# Designing an antibody Fv against an ECF-type sigma factor

This site poses a mixed chemical problem: acidic and basic side chains lie among small nonpolar residues and aromatic rings, on helices and their adjoining loops. A binder has to cover the nonpolar surface without stranding charges it takes out of water. The target is an ECF-type RNA polymerase sigma factor from Marinicella sp. NBU2979, or possibly one domain of it.

Target sequence: MKSEKVYIEYLLLKAQAGNAQAGEDLMSILNAKIKAFALKLLGGSEAVDDCVQESLLKVYQRMNQLRQVKAVHAWIYRIVYSTCMDHIRKNPTTVNEAIEASEDLSDFERQLDIKAAIAALPKGQQVIIYLFYYEGFNVAEVAEILAKPAGTIKYLLFTARDQIKSKLNQN

Starting Fv: VH: EVKLVESEGGLVQPGSSMKFSCTASGFTFSDSTMAWVRQVPGKGLEWVANITSLLNRADYLDSLKSRFIISRDNAKNILYLQMSSLKSEDTATYYCARIDSDTDALYWGQGTTLTVSS VL: DIVMTQSQKFMSTSVGDRVSVTCKASQNIGPMLAWYQQKPGQSPKALIYSASSRLSGVPDRFTGSGSGTDFTLTINNVQSEDLAYFCQQYLTNNWTFGGGTKLEIK

Structure prediction before any mutation:
């Protein structure tokens, strides 16, 4: 939601100026957003809570270094992404048949046919769809969050749209 | 009007260092991904590096990664390329470029020539 | 690296002709291709993005087509100043460019 992003920017500015309550309020709001994204990345893995806590700690420790407040949203999601990917590299067994990653019941439930079509996509494309359509990040921001080329993001969005359209026509 | 003006080039010895700057105007520099591209004499265009606007993430041509550093000063609207351990193969015309976020098209500066020769 | 090949280094043509400049990618890049014009002593200028979309101010005598690995820039009504054309893939951050095609106007 746009107003939530503006509120997060406001809380960050207040926290950087030394307002402790704003810092606490910021961490509280971020906990839910970070968990939602970590679930997309790790599925139901037991590592989710550890990655959420590690990500919150990194945000807390580094938030005074962020010079452009408008970058805070992509910056937080980049921290979550890198933290979760580091965990996957250290624990390769979490990649073992992670089919549960494609069944996110905390998801947005609007159109069942569309939800099923998205769930049939490769995991990488599901993450891109989540960031672009649900979180409202633009292509450049998604590319920064995922550390991927912008052209790759555009191409994967293009192919994802084709695959979703094809799936819906098979109903 | 988008305008990109590279600093003066030069003739340098192998092993030397050099820094190019590019002064930008006519667009919001702090919102733009910026790049360096070079044109090697007798060869084509070669991407050197880019740097993102939001998180200053830099990517490099693999062969240049250890010797070249891209950076930016958003307050001054200046893009930099620091080049070290220069080789004769680095002789080229260097272009500052802006990537348009909507089209991904490159808007090029006028170019500046580096000659690395003993 | 994704290799971009423009097999024709030079093409002879006349003012008013229709010319097709080709570009081939070593792997599928979807529509993530741009075309540039470069005149002698000048920096490149963008003509086409996303394989077929003209940038603002580019004459409609320039048309791009193709997707995947095979791309074409068609130039209708060739002018005396139409000189060199380069393709570029931007699927990856390691952008690669075609070697260029120079038109020789008779």

All structures and binding changes here come from computation, not experiment. Numbering is sequential along each chain. Each design is built on and compared with the template, meaning the best design so far.

## 1. VL N93T

VL Asn93, in CDR-L3, rests against target Pro149. With threonine there, the design is inferior by the score, and no reliable binding pose emerges. Threonine branches closer to the backbone and lacks the amide, so it may fit this target loop less well.

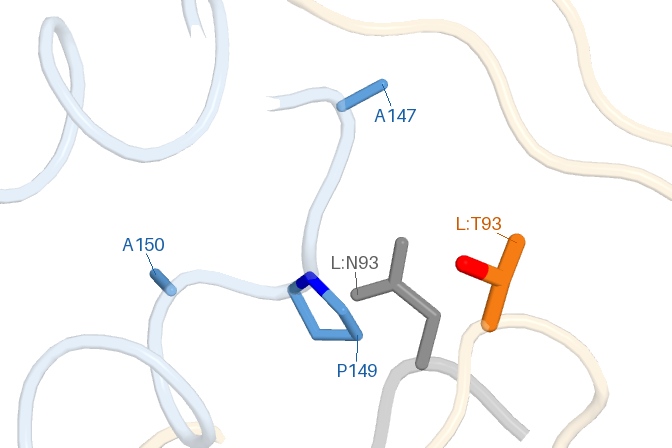
VL N93T near target Ala147, Pro149 and Ala150, with the old side chain gray, the new one orange and the target blue. Each close-up shows one of several predicted models, with close polar atoms joined by dashes; some don't hold up in repeat predictions, and the text doesn't count them.

## 2. VH L55I and D102E, VL L91F and T92N

VH Leu55, in CDR-H2, packs against target Trp75, Arg78 and Glu144, with a backbone hydrogen bond to Glu144. VH Asp102 grazes target Lys154. VL Leu91 makes backbone hydrogen bonds with target Thr152 and contacts Tyr155, while VL Thr92 brushes Pro149 and Thr152.

The combination scores above the start and becomes the template. VH Ile55 adds target Ala74 but loses the hydrogen bond. VL Phe91 packs on Thr152 instead of Tyr155, keeping one backbone bond, and VH Glu102 and VL Asn92 remain peripheral. Elsewhere, VH Arg57 settles against target Arg78 despite their like charges, and VH Asp104 trades its Lys154 salt bridge for a hydrogen bond to the Gly151 backbone. Better packing may contribute, but no single edit can be credited.

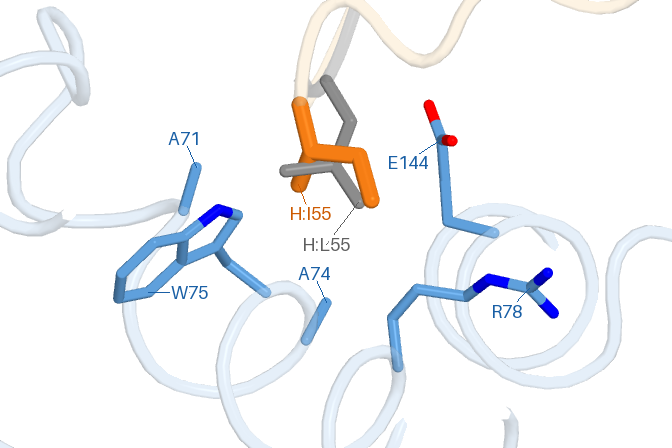
VH L55I among target Ala74, Trp75, Arg78 and Glu144.

## 3. VH I55W

VH Ile55 lies against target Ala74, Trp75, Arg78 and Glu144. Tryptophan is expected to reduce affinity sharply, and the complex cannot be modelled with confidence. The indole is probably too bulky for a space that accommodates leucine or isoleucine.

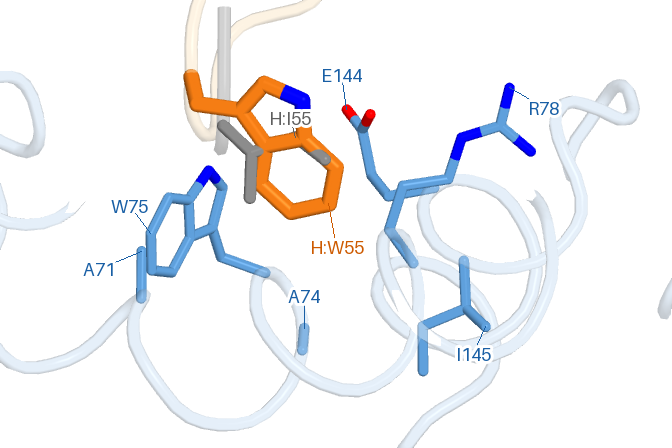
VH I55W beside target Ala74, Trp75, Arg78 and Glu144.

## 4. VL G30Q

VL Gly30, in CDR-L1, makes only glancing contact with target Tyr155. The glutamine design scores below the template and has no dependable pose. So slight a contact explains little, though the loop may benefit from glycine's backbone freedom.

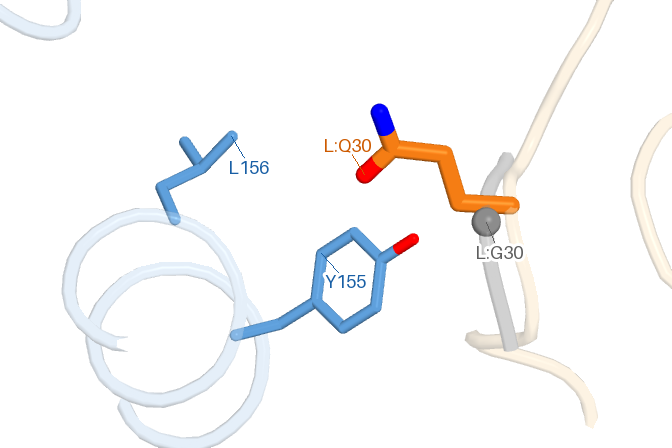
VL G30Q near target Tyr155 and Leu156.

## 5. VH T52A and I55V, VL Y90W and F91L

VH Thr52 hydrogen-bonds to target Glu144, and VH Ile55 occupies the Trp75 patch. VL Tyr90 and Phe91 both make backbone hydrogen bonds with target Thr152. The result is far inferior by the score, with its placement uncertain. Alanine removes a hydroxyl and valine shortens a packing side chain, but neither effect is separable from the VL edits.

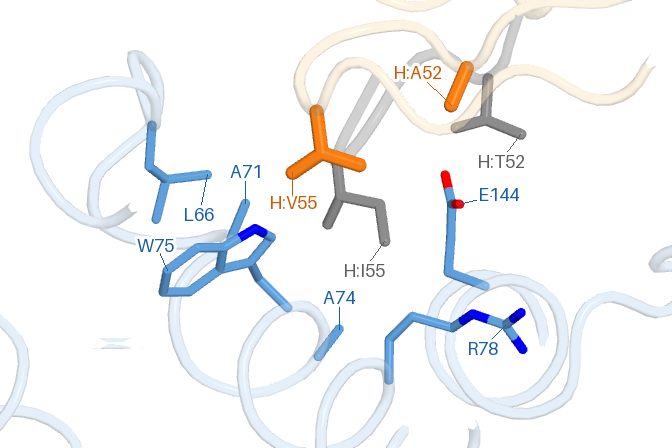
VH I55V and T52A laid onto the template's pose, near target Trp75, Arg78 and Glu144.

## 6. VH L54H

VH Leu54 packs against target Ala71, Glu141 and Glu144, and makes a backbone hydrogen bond with Glu144. Histidine scores far below the template, yielding no convincing pose. A flat, polar ring probably substitutes poorly for leucine against the alanine methyl and the glutamates' carbon stems.

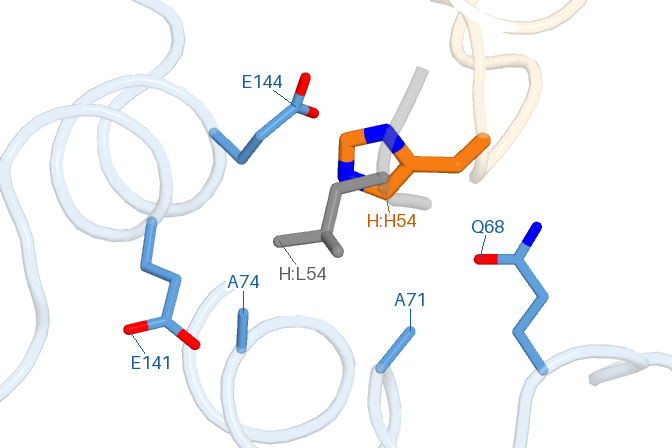
VH L54H among target Ala71, Glu141 and Glu144.

## 7. VL G30T

VL Gly30 sits at the fringe of target Tyr155. A large reduction in affinity is expected with threonine, and the binding mode is unresolved. Beta branching restricts the backbone more than glutamine does, which could account for the heavier penalty.

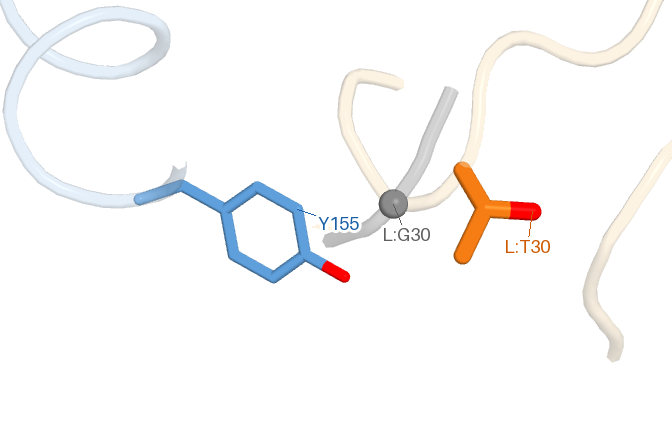
VL G30T next to target Tyr155.

## 8. VH L54K

VH Leu54 touches target Ala71 and two acidic residues, Glu141 and Glu144. By the score, lysine is greatly inferior, and no trustworthy pose is found. Nearby carboxylates do not guarantee a useful salt bridge: this position seems to need nonpolar packing, and partly burying a charge is costly.

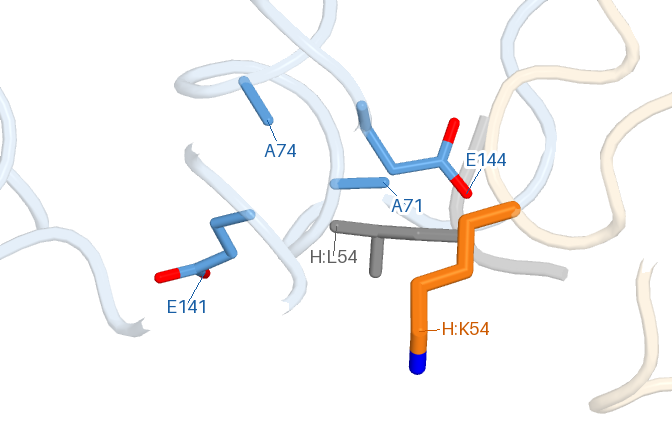
VH L54K near target Ala71, Glu141 and Glu144.

## 9. VH S53T and I55M, VL F91Y and N93T

VH Ser53 skims target Glu144, VH Ile55 contacts the Trp75 patch, and VL Phe91 rests on target Thr152. In this template, VL Asn93 hydrogen-bonds to the target Ala147 backbone and packs against Lys148 and Pro149. The design scores well below the template, without a credible pose. N93T was unfavorable alone and may contribute, but the other edits could too.

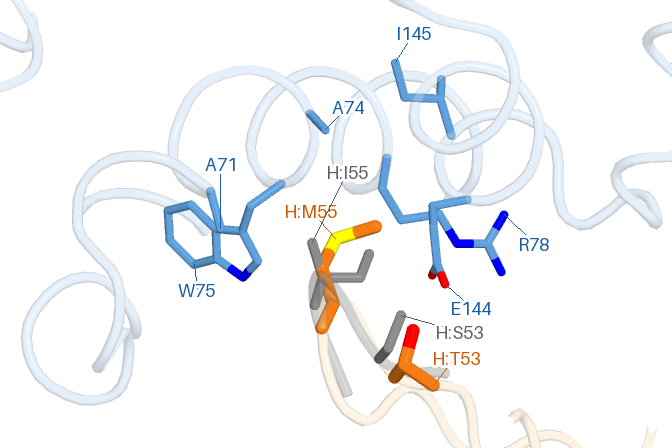
VH I55M and S53T near target Trp75, Arg78 and Glu144.

## 10. VH N56D

VH Asn56 has no persistent contact with the target. Aspartate is expected to enhance affinity, and this design becomes the template. VH Asp56 forms a salt bridge with target Arg67, and VH Leu54 gains a backbone hydrogen bond with Gln68. The likely benefit is a complementary charge added with almost no change in shape.

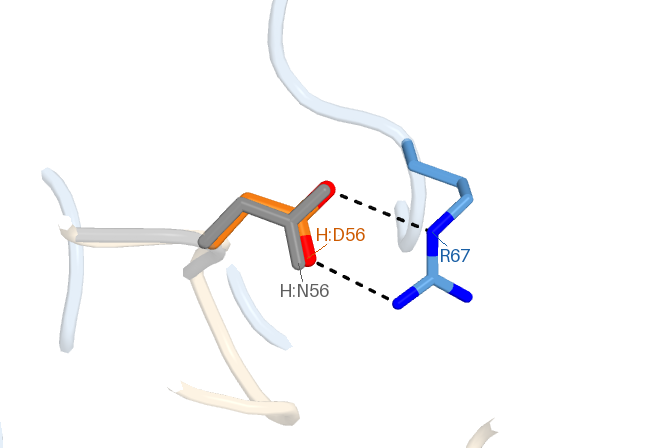
VH N56D beside target Arg67.

## 11. VH I55G

VH Ile55 now packs against target Trp75, Arg78 and Glu144. Glycine puts the score far below the template's and leaves the pose in doubt. Removing the side chain presumably empties the patch and loosens CDR-H2, so too little bulk appears costly here, as does too much.

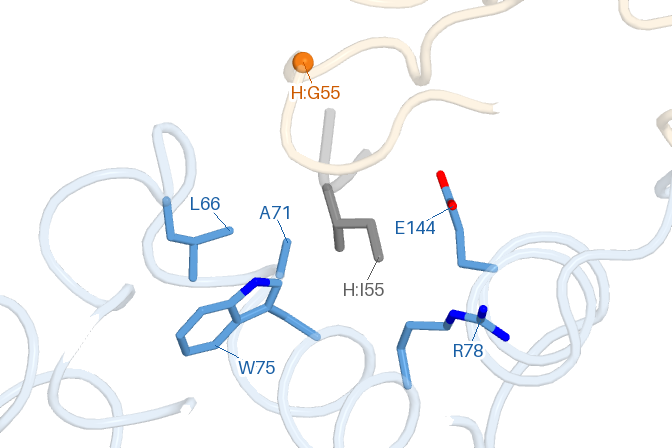
VH I55G laid onto the template's pose, near target Trp75, Arg78 and Glu144.

## 12. VL Y90M

VL Tyr90 engages target Thr152 through a backbone hydrogen bond. The methionine design is superior by the score and is carried forward as the template. VL Met90 keeps the same bond, so the contacts do not explain the gain. A more flexible side chain might help CDR-L3 settle within the Fv.

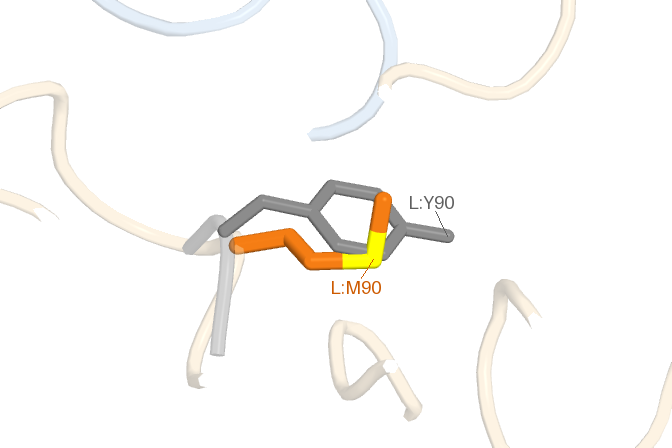
VL Y90M, with no target residue close enough to be drawn.

## 13. VH L54W, R57Y and D104L, VL G30F

VH Leu54 covers target Ala71, Glu141 and Glu144. VH Arg57 forms a salt bridge with Glu144, bonds to its backbone, and packs on Arg78 and Ala147. VH Asp104 bonds to the target Gly151 backbone, and VL Gly30 grazes Tyr155. Together, these edits are expected to reduce affinity greatly, and no firm pose results. They add three aromatic rings and remove two interacting charged groups, so both crowding and lost polar contacts are plausible.

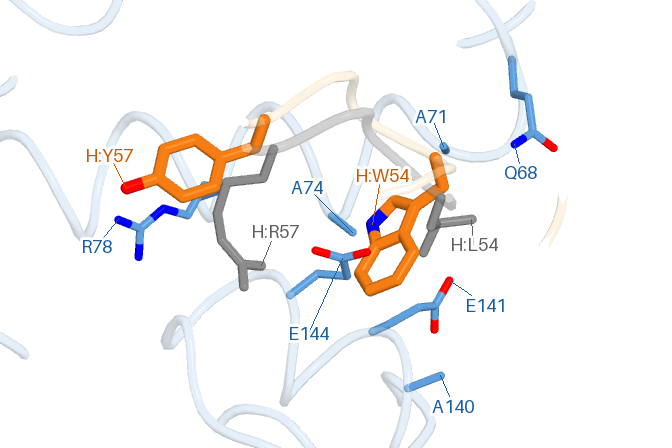
VH L54W and R57Y laid onto the template's pose, near target Ala71, Arg78, Glu141 and Glu144.

## 14. VH I55L, D56T and D104Y, VL G30L

VH Ile55 sits against target Trp75, Arg78 and Glu144, VH Asp56 pairs with Arg67, and VH Asp104 bonds to Gly151. VL Gly30 lightly touches target Tyr155.

This design scores below the template. VH Leu55 adds target Ala74 and a backbone bond with Glu144, VH Tyr104 packs on Ala150, Gly151 and Lys154, and VL Leu30 reaches Tyr155 and Leu156, so there is room for a side chain there. However, VH Thr56 only brushes Glu144. The Arg67 salt bridge disappears, as do hydrogen bonds from VH Ser53 and Leu54 to Gln68 and from VH Arg57 to Glu144. The extra packing apparently fails to repay these polar losses.

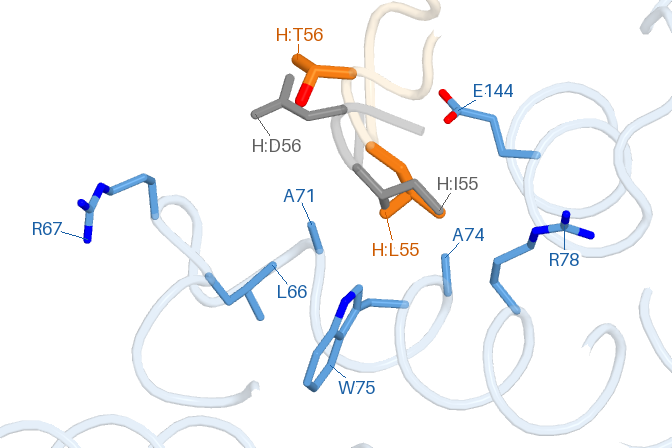
VH I55L and D56T near target Arg67, Trp75, Arg78 and Glu144.

## 15. VH S53N and I55P, VL F91L and N93S

VH Ser53 makes backbone hydrogen bonds with target Arg67 and Gln68, while VH Ile55 covers the Trp75 patch. VL Phe91 contacts target Thr152, and VL Asn93 holds the loop from Ala147 to Pro149. The variant is much inferior by the score and cannot be placed reliably. Proline may distort CDR-H2 and serine may fall short of Ala147, though neither is tested alone.

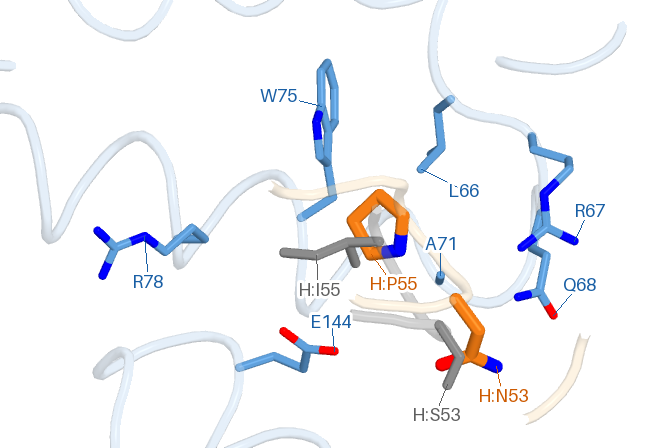
VH I55P and S53N laid onto the template's pose, near target Arg67, Gln68, Trp75 and Glu144.

## 16. VH L54G

VH Leu54 packs on target Ala71, Glu141 and Glu144, with a backbone hydrogen bond to Gln68. Expected affinity is sharply reduced with glycine. VH Gly54 scarcely reaches Glu144, and its neighbors suffer too: VH Ser53 loses its bond to Gln68, VH Asp56 its salt bridge, and VH Arg57 its bond to the Glu144 backbone. Leucine probably seats the whole loop.

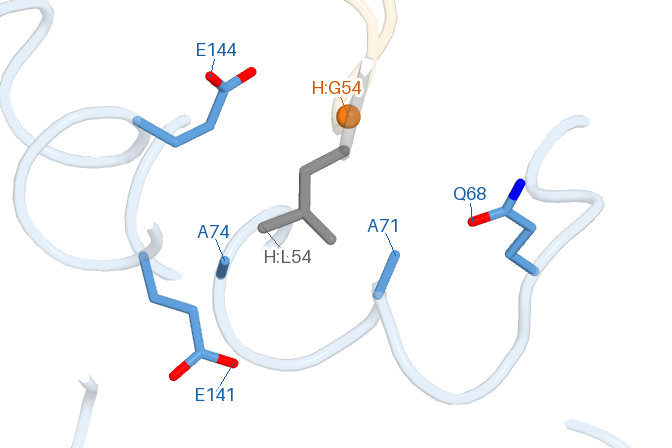
VH L54G near target Gln68, Ala71, Glu141 and Glu144.

## What this target wants from a binder

Design 12 is the overall best, scoring far above the start with a confidently predicted interface. It carries VH L55I, N56D and D102E, and VL Y90M, L91F and T92N.

Final Fv: VH: EVKLVESEGGLVQPGSSMKFSCTASGFTFSDSTMAWVRQVPGKGLEWVANITSLIDRADYLDSLKSRFIISRDNAKNILYLQMSSLKSEDTATYYCARIDSETDALYWGQGTTLTVSS VL: DIVMTQSQKFMSTSVGDRVSVTCKASQNIGPMLAWYQQKPGQSPKALIYSASSRLSGVPDRFTGSGSGTDFTLTINNVQSEDLAYFCQQMFNNNWTFGGGTKLEIK

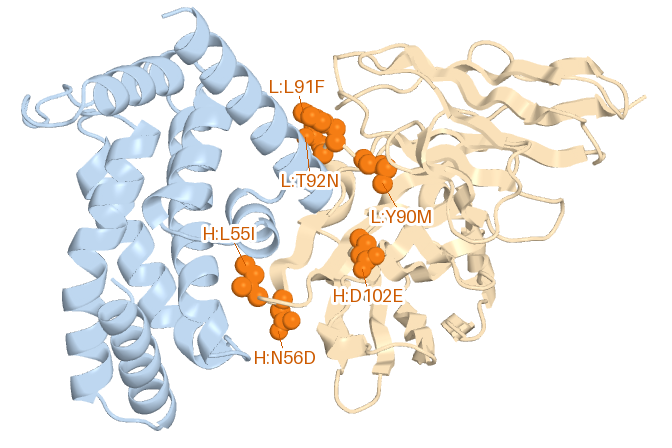
The final complex, with the target pale blue, the binder pale orange and side chains that differ from the start as orange spheres.

The predictions favor a medium-sized, branched aliphatic pair in CDR-H2: VH Leu54 against target Ala71, Glu141 and Glu144, and VH Ile55 against Trp75 and Arg78. Around it they favor matched polar groups, with VH Asp56 meeting target Arg67 and VH Thr52 and Arg57 engaging Glu144, although only the aspartate is tested alone.

On the other side, the modelled interface uses VL Pro31 and Met32 against target Tyr155, VL Met90 and Phe91 at Thr152, the VL Asn93 amide at Ala147, and VH Asp104 at Gly151. Methionine is preferred to tyrosine at VL 90, and glycine remains the best residue tried at VL 30.

The predictions argue against histidine, lysine or glycine at VH 54, tryptophan or glycine at VH 55, threonine at VL 93, and packing gained at the expense of the CDR-H2 polar network.